Engineer: What surface does this nanobody cover on its target, a secreted protein from Nonomuraea?

Target: MQTTWRRIQAGAAAVGAAAAITFGVPAEAQAAVGWLHFSGHDSVLDPPKGCHRMWAPEMTVVNNTDATVSFYGDVECFTNATAIIHSGKQGPVRKLTQSYLVWR

Starting nanobody: QVQLVESGGALVQPGGSLRLSCAASGFSISTADGRWYRQAPGKEREWVAGMLSIDSYISYEDSVKGRFTISRDDARNTVYLQMNSLKPEDTAVYYCNVGTSRSYWGQGTQVTVSS

In silico complex, binder last:
Amino acid sequence: MQTTWRRIQAGAAAVGAAAAITFGVPAEAQAAVGWLHFSGHDSVLDPPKGCHRMWAPEMTVVNNTDATVSFYGDVECFTNATAIIHSGKQGPVRKLTQSYLVWR
Amino acid sequence: QVQLVESGGALVQPGGSLRLSCAASGFSISTADGRWYRQAPGKEREWVAGMLSIDSYISYEDSVKGRFTISRDDARNTVYLQMNSLKPEDTAVYYCNVGTSRSYWGQGTQVTVSS
């Protein structure tokens, strides 16, 4: 009986769907180190620095990474941030999130 | 009319300083996020510095840390980039980006660092 690879590929695909717009970091782009947890969504290990797309109404975020993360209502991280969760902190994001930025 | 205008770009020698201005009209920057990008010839646009309004968080690209300072003056409705200890590698067109509920871009200002 073959184990299904869908779960591994789905997790990687979800991470890979991030960021139509990045800070222009090359293919060897730095990643934050650690876990980024979103209530109601898959967690992200070692998120790449830059802008990531998601769709999340209100949520709680746990930032167990070494980077600051900010949250945005647009899909490009170019409006003003609606929330910021610093390294080692957690808190609510009370507005719709369509992107988040992992800072360098 | 809504507008962002960068100014302050010039030709300077290595080790020199410049202050770039990004003046907003038609909207307030008081709750806005400010960002600077630059683009050297033949290269992709890269982020230089960012400033969030929500908790005054500021961060810089590694190659400019300690030399560049982003700031704002709400009374003048302007975002600044103070650039010190300029190097030839800093030669680029510098773009201001300002985020409110919308995103605004300036047209850029040229900085050239050469002897």
């Amino acid at each position: 009986m073959q184990t299904t690879w869908r779960r591994i590929q789905a997790g990687a695909a979800a991470v890979g769907a991030a960021a139509a717009i990045t800070f222009g970091v090359p293919a060897e782009a730095q990643a934050a180190v650690g876990w980024l947890h979103f209530s109601g969504h898959d967690s992200v290990l070692d998120p790449p620095k830059g802008c990531h797309r998601m769709w999340a109404p209100e949520m709680t975020v746990v930032n167990n990474t070494d980077a600051t993360v900010s949250f945005y209502g647009d899909v490009e991280c170019f409006t003003n941030a609606t929330a910021i969760i610093h390294s080692g902190k957690q808190g609510p994001v009370r507005k719709l999130t369509q992107s988040y930025l992992v800072w360098r | 009319q809504v507008q962002l205008v960068e100014s302050g770009g010039a030709l300077v020698q290595p080790g020199g300083s410049l202050r770039l201005s990004c003046a907003a009209s038609g909207f307030s920057i008081s709750t806005a996020d400010g960002r600077w990008y630059r683009q050297a010839p033949g290269k992709e646009r890269e982020w230089v510095a960012g400033m969030l309004s929500i908790d005054s968080y500021i961060s810089y690209e590694d190659s400019v840390k300690g030399r560049f300072t982003i700031s704002r003056d709400d009374a003048r409705n302007t975002v600044y980039l103070q650039m010190n200890s300029l190097k030839p590698e800093d030669t680029a067109v510098y773009y201001c980006n300002v985020g409110t509920s919308r995103s605004y871009w300036g047209q850029g200002t040229q900085v050239t660092v050469s002897s």

Analyst: It covers the target's loop from C77 to A81, the strand from T82 to I84, and nearby T68, H86, W103 and R104. Numbering is sequential along each chain rather than by an antibody scheme. All structures and binding effects here come from calculation, not experiment.

Engineer: The first mutant is G50D/D55N/T100I. In the binder's CDR2, G50 grazes target W103, while D55 lies against I84 and hydrogen-bonds to H86. T100, in CDR3, pairs backbones with target N80.

Analyst: Predicted affinity falls sharply, and no reliable pose emerges. Aspartate may bury a charge beside the tryptophan, though the three edits cannot be separated.

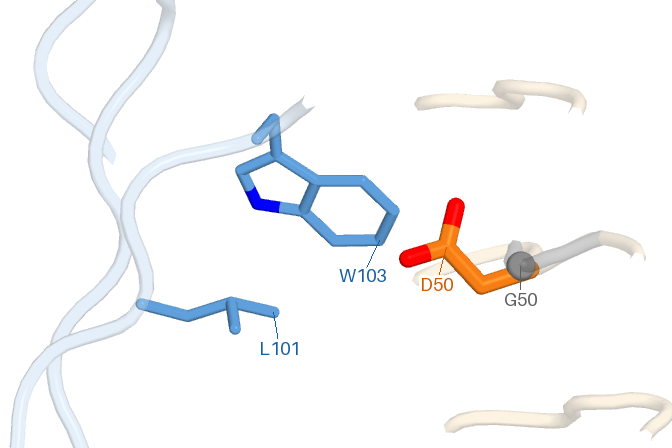
G50D overlaid on the earlier pose near target L101 and W103, with old side chains gray, new ones orange and target residues blue. Dashes in these pictures mark polar contacts in a single prediction; the text counts only contacts that most of the models share.

Engineer: What about T31N/I54A/D55E? T31, in CDR1, bonds through its backbone to target N80, I54 covers target T82 to I84, and D55 holds target H86.

Analyst: This mutant is strongly disfavored by the calculation. N31 and E55 keep the old contacts, but A54 only brushes I84, which binder Y57 no longer reaches. Losing nonpolar cover over the strand is the likely cost.

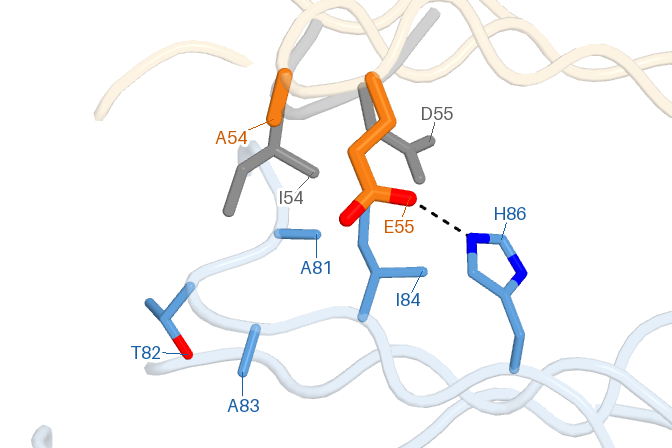
I54A and D55E beside target A81 to I84 and H86.

Engineer: And T31N/Y57F? T31 has that backbone bond, and CDR2's Y57 rests on target T68, I84, H86 and W103.

Analyst: It is predicted to bind more tightly and becomes the baseline. Both residues keep their partners, so contacts don't explain the gain. Shedding the hydroxyl may suit a partly buried ring, but N31 could contribute.

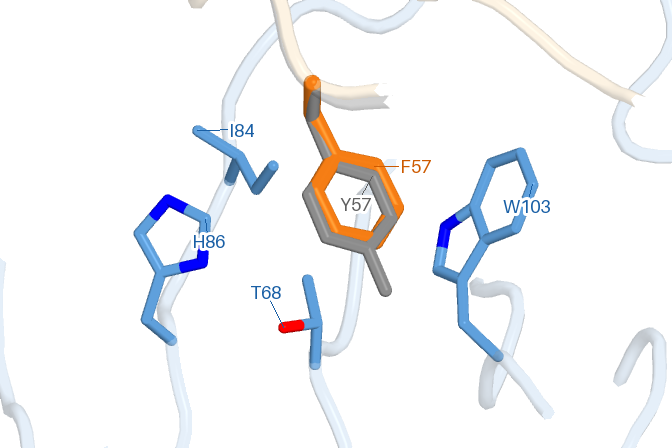
Y57F among target T68, I84, H86 and W103.

Engineer: Next is R35Y/L52M. CDR1's R35 lies against target F78 and bonds to the backbone of C77, F78 and T79. CDR2's L52 touches target A81, I84 and W103.

Analyst: The predicted effect is strongly negative, with no dependable pose. Arginine can donate hydrogen bonds to several backbone carbonyls at once, which tyrosine cannot. That is a plausible cause, though M52 may share it.

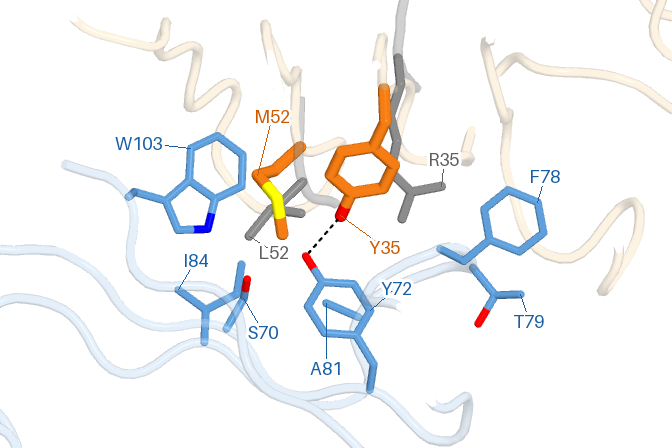
R35Y and L52M with target residues including F78, T79, I84 and W103.

Engineer: How does G50D/F57Y fare? G50 skims target W103, and F57 meets target T68, I84, H86 and W103.

Analyst: It is predicted to bind far more weakly, and its placement is uncertain. The starting design docks with Y57, so suspicion falls mainly on the aspartate, as in the first mutant.

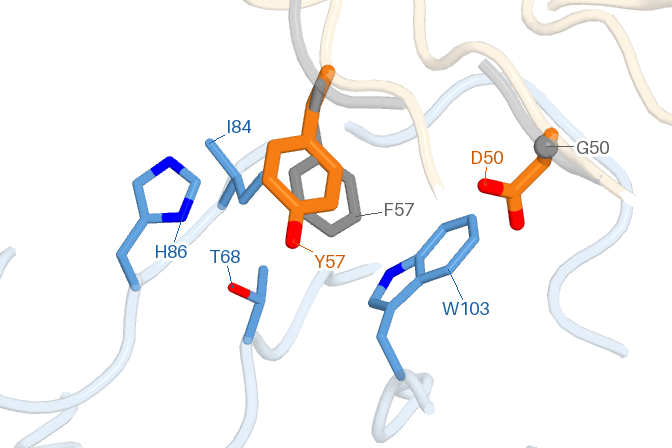
F57Y and G50D overlaid on the earlier pose near target T68, I84, H86 and W103.

Engineer: Take G50T/I54L/G99A. G50 skims target W103, I54 now touches target A81, A83 and I84, and CDR3's G99 grazes target F78 to N80.

Analyst: Predicted affinity rises, and all three edits enter the baseline. T50 presses against W103, L54 adds T82, and A99 meets T79. The binder shifts, giving up contacts from R35 to C77, Y37 to F78 and D55 to I84. Filling small gaps probably outweighs those losses, though no one edit can take the credit.

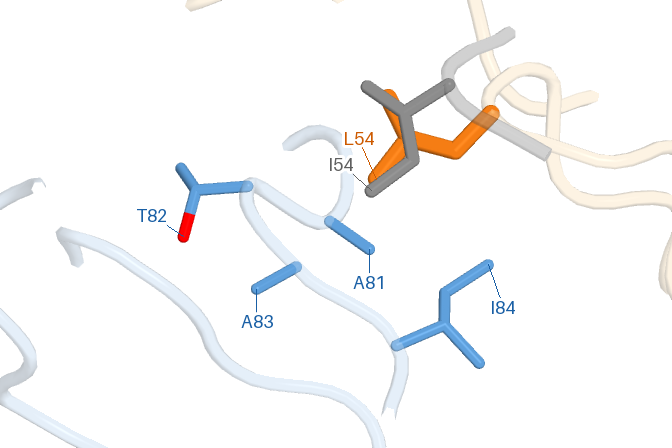
I54L against target A81, T82, A83 and I84.

Engineer: What of N31S/N97V? N31 bonds through its backbone to target N80, and CDR3's N97 has no lasting target contact.

Analyst: The calculation disfavors it. S31 keeps the bond and V97 stays clear of the target, so the contacts offer no explanation.

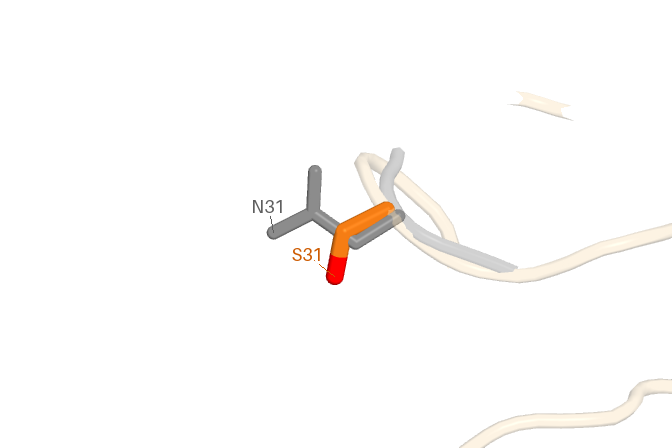
N31S, with no target residue near enough to draw.

Engineer: Then R35K/N97G/A99G. R35 touches target F78 and bonds to the backbone there and at T79, N97 makes no steady contact, and A99 meets target T79.

Analyst: Predicted affinity drops steeply. K35 keeps only the bond to F78, G99 merely grazes the loop, and G97 stays out of contact. Binder D33 gains a backbone bond to N80, but the grip on the loop looks poorer overall, and two glycines may loosen CDR3.

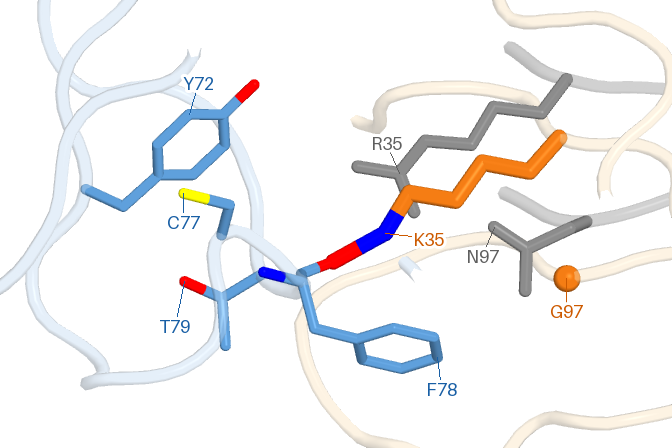
R35K and N97G near target Y72, C77, F78 and T79.

Engineer: And R35M/T100H/S101Q? R35 holds the target loop, T100 pairs with target N80, and CDR3's S101 brushes T79 and N80.

Analyst: The calculation strongly disfavors it and settles on no trustworthy pose. Methionine's side chain cannot donate arginine's hydrogen bonds, a likely cost, although the CDR3 edits may matter too.

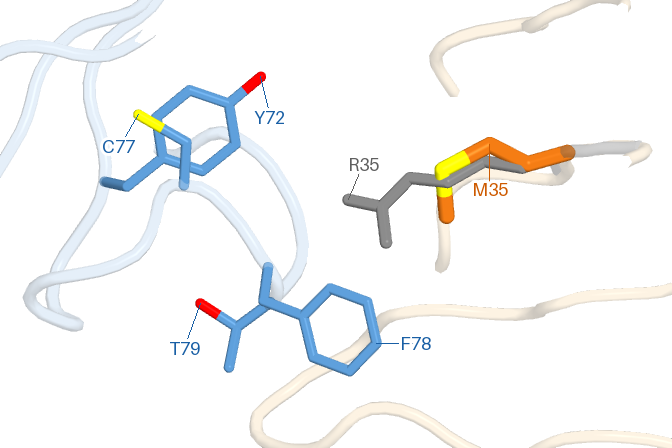
R35M overlaid on the earlier pose near target Y72, C77, F78 and T79.

Engineer: Consider L52T/L54A. L52 touches target A81, I84 and W103, and L54 spans target A81 to I84.

Analyst: This one is predicted to bind much more weakly. The binder moves, leaving T52 against target H37 and A54 without a steady partner. Shrinking both leucines probably removes the nonpolar surface that seats CDR2 on the strand.

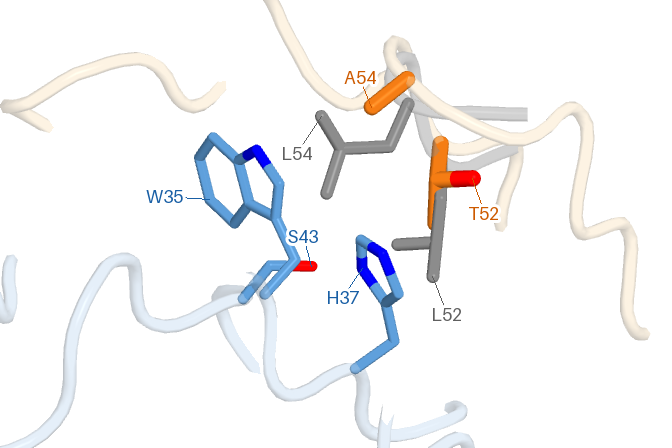
L52T and L54A near target W35, H37 and S43, with the old binder overlaid on the new pose.

Engineer: What happens with D55L/S101T? D55 hydrogen-bonds to target H86, and S101 lightly touches target T79 and N80.

Analyst: The predicted effect is large and negative, and no credible pose remains. Leucine's side chain cannot hydrogen-bond to histidine, which makes it the likelier cause of the two.

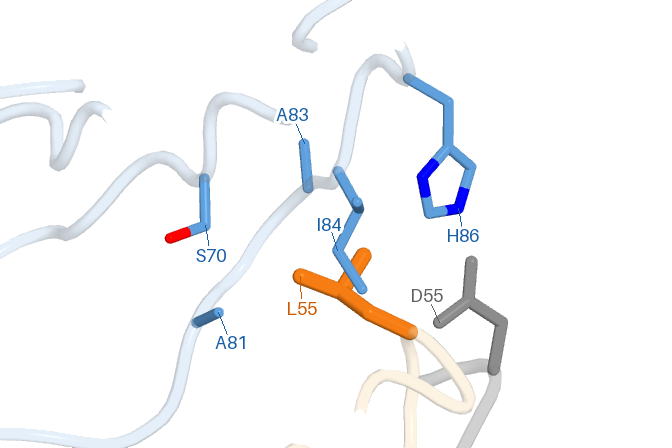
D55L overlaid on the earlier pose near target residues including I84 and H86.

Engineer: Next, N31D/T100M. Both old residues bond to target N80 through their backbones.

Analyst: Predicted affinity is about the same, so the baseline stays. The pose shifts, yet both bonds persist, presumably because main-chain bonds can survive a change of side chain.

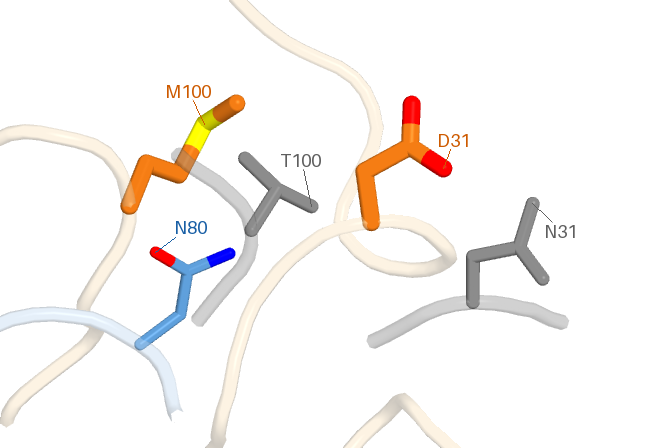
T100M and N31D around target N80.

Engineer: How about F57Y/S59T? F57 now touches target T68, H86 and W103, and CDR2's S59 also leans on W103.

Analyst: It is heavily disfavored by the calculation. Both new residues keep those partners, but binder L52 loses W103. The added hydroxyl and methyl may crowd the packing around that ring.

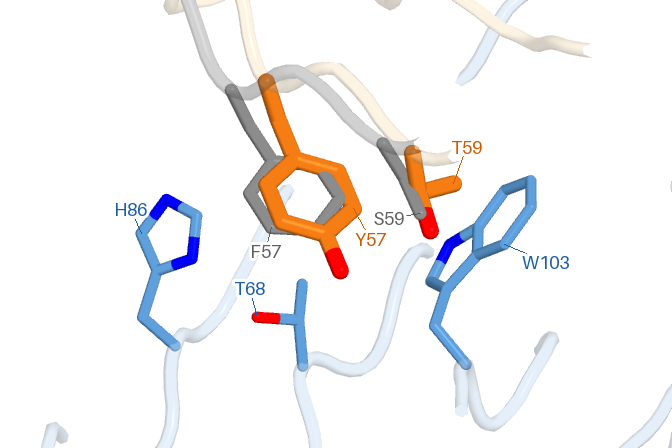
F57Y and S59T beside target T68, H86 and W103.

Engineer: And N31Y/L52M? N31 has its backbone bond to target N80, and L52 sits against target A81, I84 and W103.

Analyst: Predicted affinity falls. In a shifted pose, Y31 keeps the bond, while M52 retains leucine's partners and adds target S70. The contacts don't account for the loss, though flexible methionine may fit less snugly.

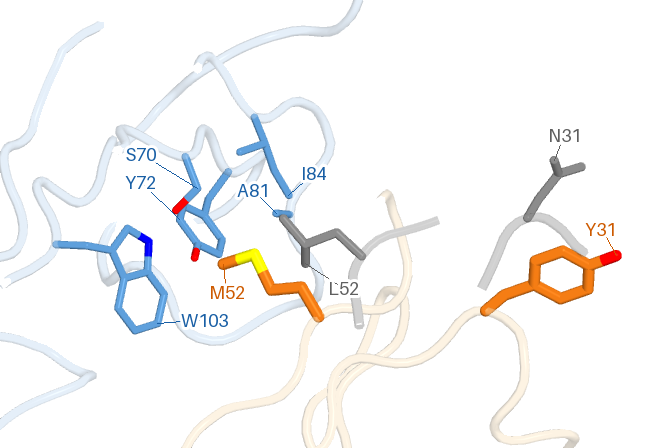
L52M and N31Y with target S70, Y72, A81, I84 and W103.

Engineer: What about R35K/R102G? R35 bonds to the target backbone at F78 and T79, while CDR3's R102 just brushes T79.

Analyst: It is predicted to bind more weakly. G102 still brushes T79, but K35 only grazes C77 and F78, and binder L52 loses A81. Lysine keeps the charge, so arginine's flat, multi-donor tip seems to be what matters.

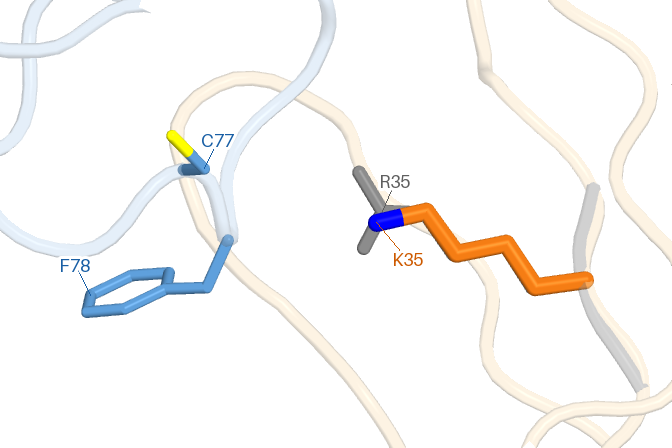
R35K near target C77 and F78, with the old binder overlaid on the new pose.

Engineer: Take L52V/F57W. L52 touches target A81, I84 and W103, and F57 touches target T68, H86 and W103.

Analyst: The predicted effect is negative. W57 adds I84, but V52 keeps only I84. The larger ring apparently cannot make up for valine's shorter reach.

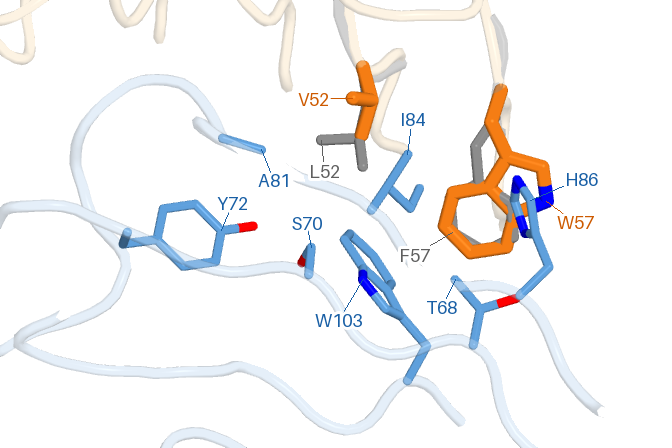
F57W and L52V among target residues including A81, I84, H86 and W103.

Engineer: Then D33N/L54V/F57L. CDR1's D33 lies against target N80 and bonds to the backbone of A81. L54 covers the target strand, and F57 meets target T68, H86 and W103.

Analyst: Predicted affinity falls a long way, with no convincing pose. Two nonpolar side chains shrink and a hydrogen-bond acceptor loses its charge, so any of the three could be responsible.

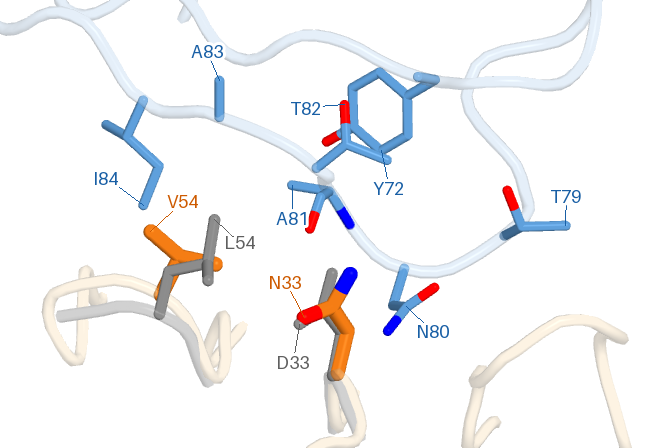
L54V and D33N overlaid on the earlier pose near target Y72 and T79 to I84.

Engineer: And G34P/S56G? Neither G34 in CDR1 nor S56 in CDR2 has a steady target contact.

Analyst: The calculation favors it, and it becomes the baseline. The pose shifts, but neither new residue gains a lasting contact, so any effect is probably indirect. Proline may stiffen the backbone between binder D33 and R35, and glycine may ease the CDR2 turn.

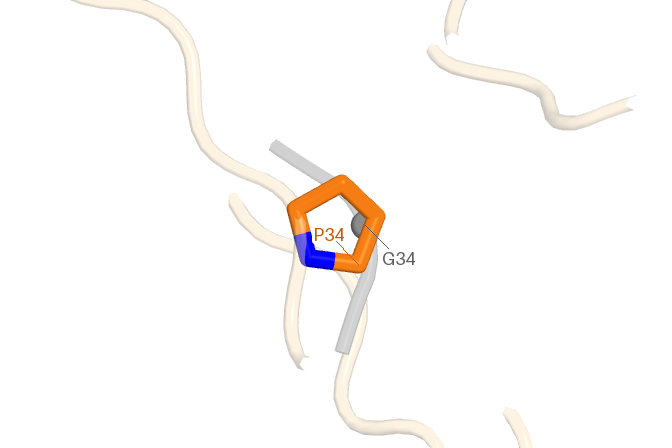
G34P, with no target residue near enough to draw.

Engineer: Which design comes out best overall?

Analyst: That last mutant, which carries T31N/G34P/G50T/I54L/S56G/Y57F/G99A relative to the start. It is predicted to bind far more tightly than the starting nanobody, and its interface is modelled with confidence.

Final nanobody: QVQLVESGGALVQPGGSLRLSCAASGFSISNADPRWYRQAPGKEREWVATMLSLDGFISYEDSVKGRFTISRDDARNTVYLQMNSLKPEDTAVYYCNVATSRSYWGQGTQVTVSS

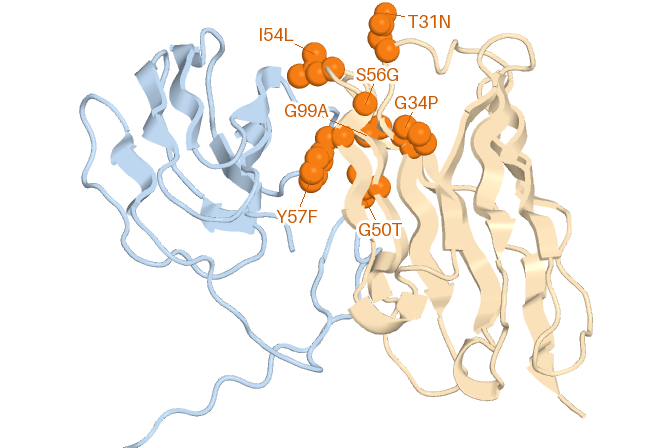
The final complex, with the target pale blue, the binder pale orange and side chains that differ from the start as orange spheres.

Engineer: So what does this target want from a binder?

Analyst: Along the target loop, the predictions favor hydrogen bonds to the backbone, from binder R35 to F78 and T79 and from D33 to A81, with a small A99 against T79. Binder positions 31 and 100 hold N80 through their main chains and seem less particular about side chains.

Over the target strand and W103, they favor close nonpolar packing from binder L52, L54 and F57, with W47, T50 and S59 around the tryptophan and a hydrogen-bonding D55 facing H86. Away from the contacts, P34 and G56 are favored as a pair.

They disfavor mutants that replace R35, put aspartate at 50, shrink 52 or 54, make 55 nonpolar or return tyrosine to 57. Every mutant combines edits, so each preference is an inference, and actual binding remains unknown.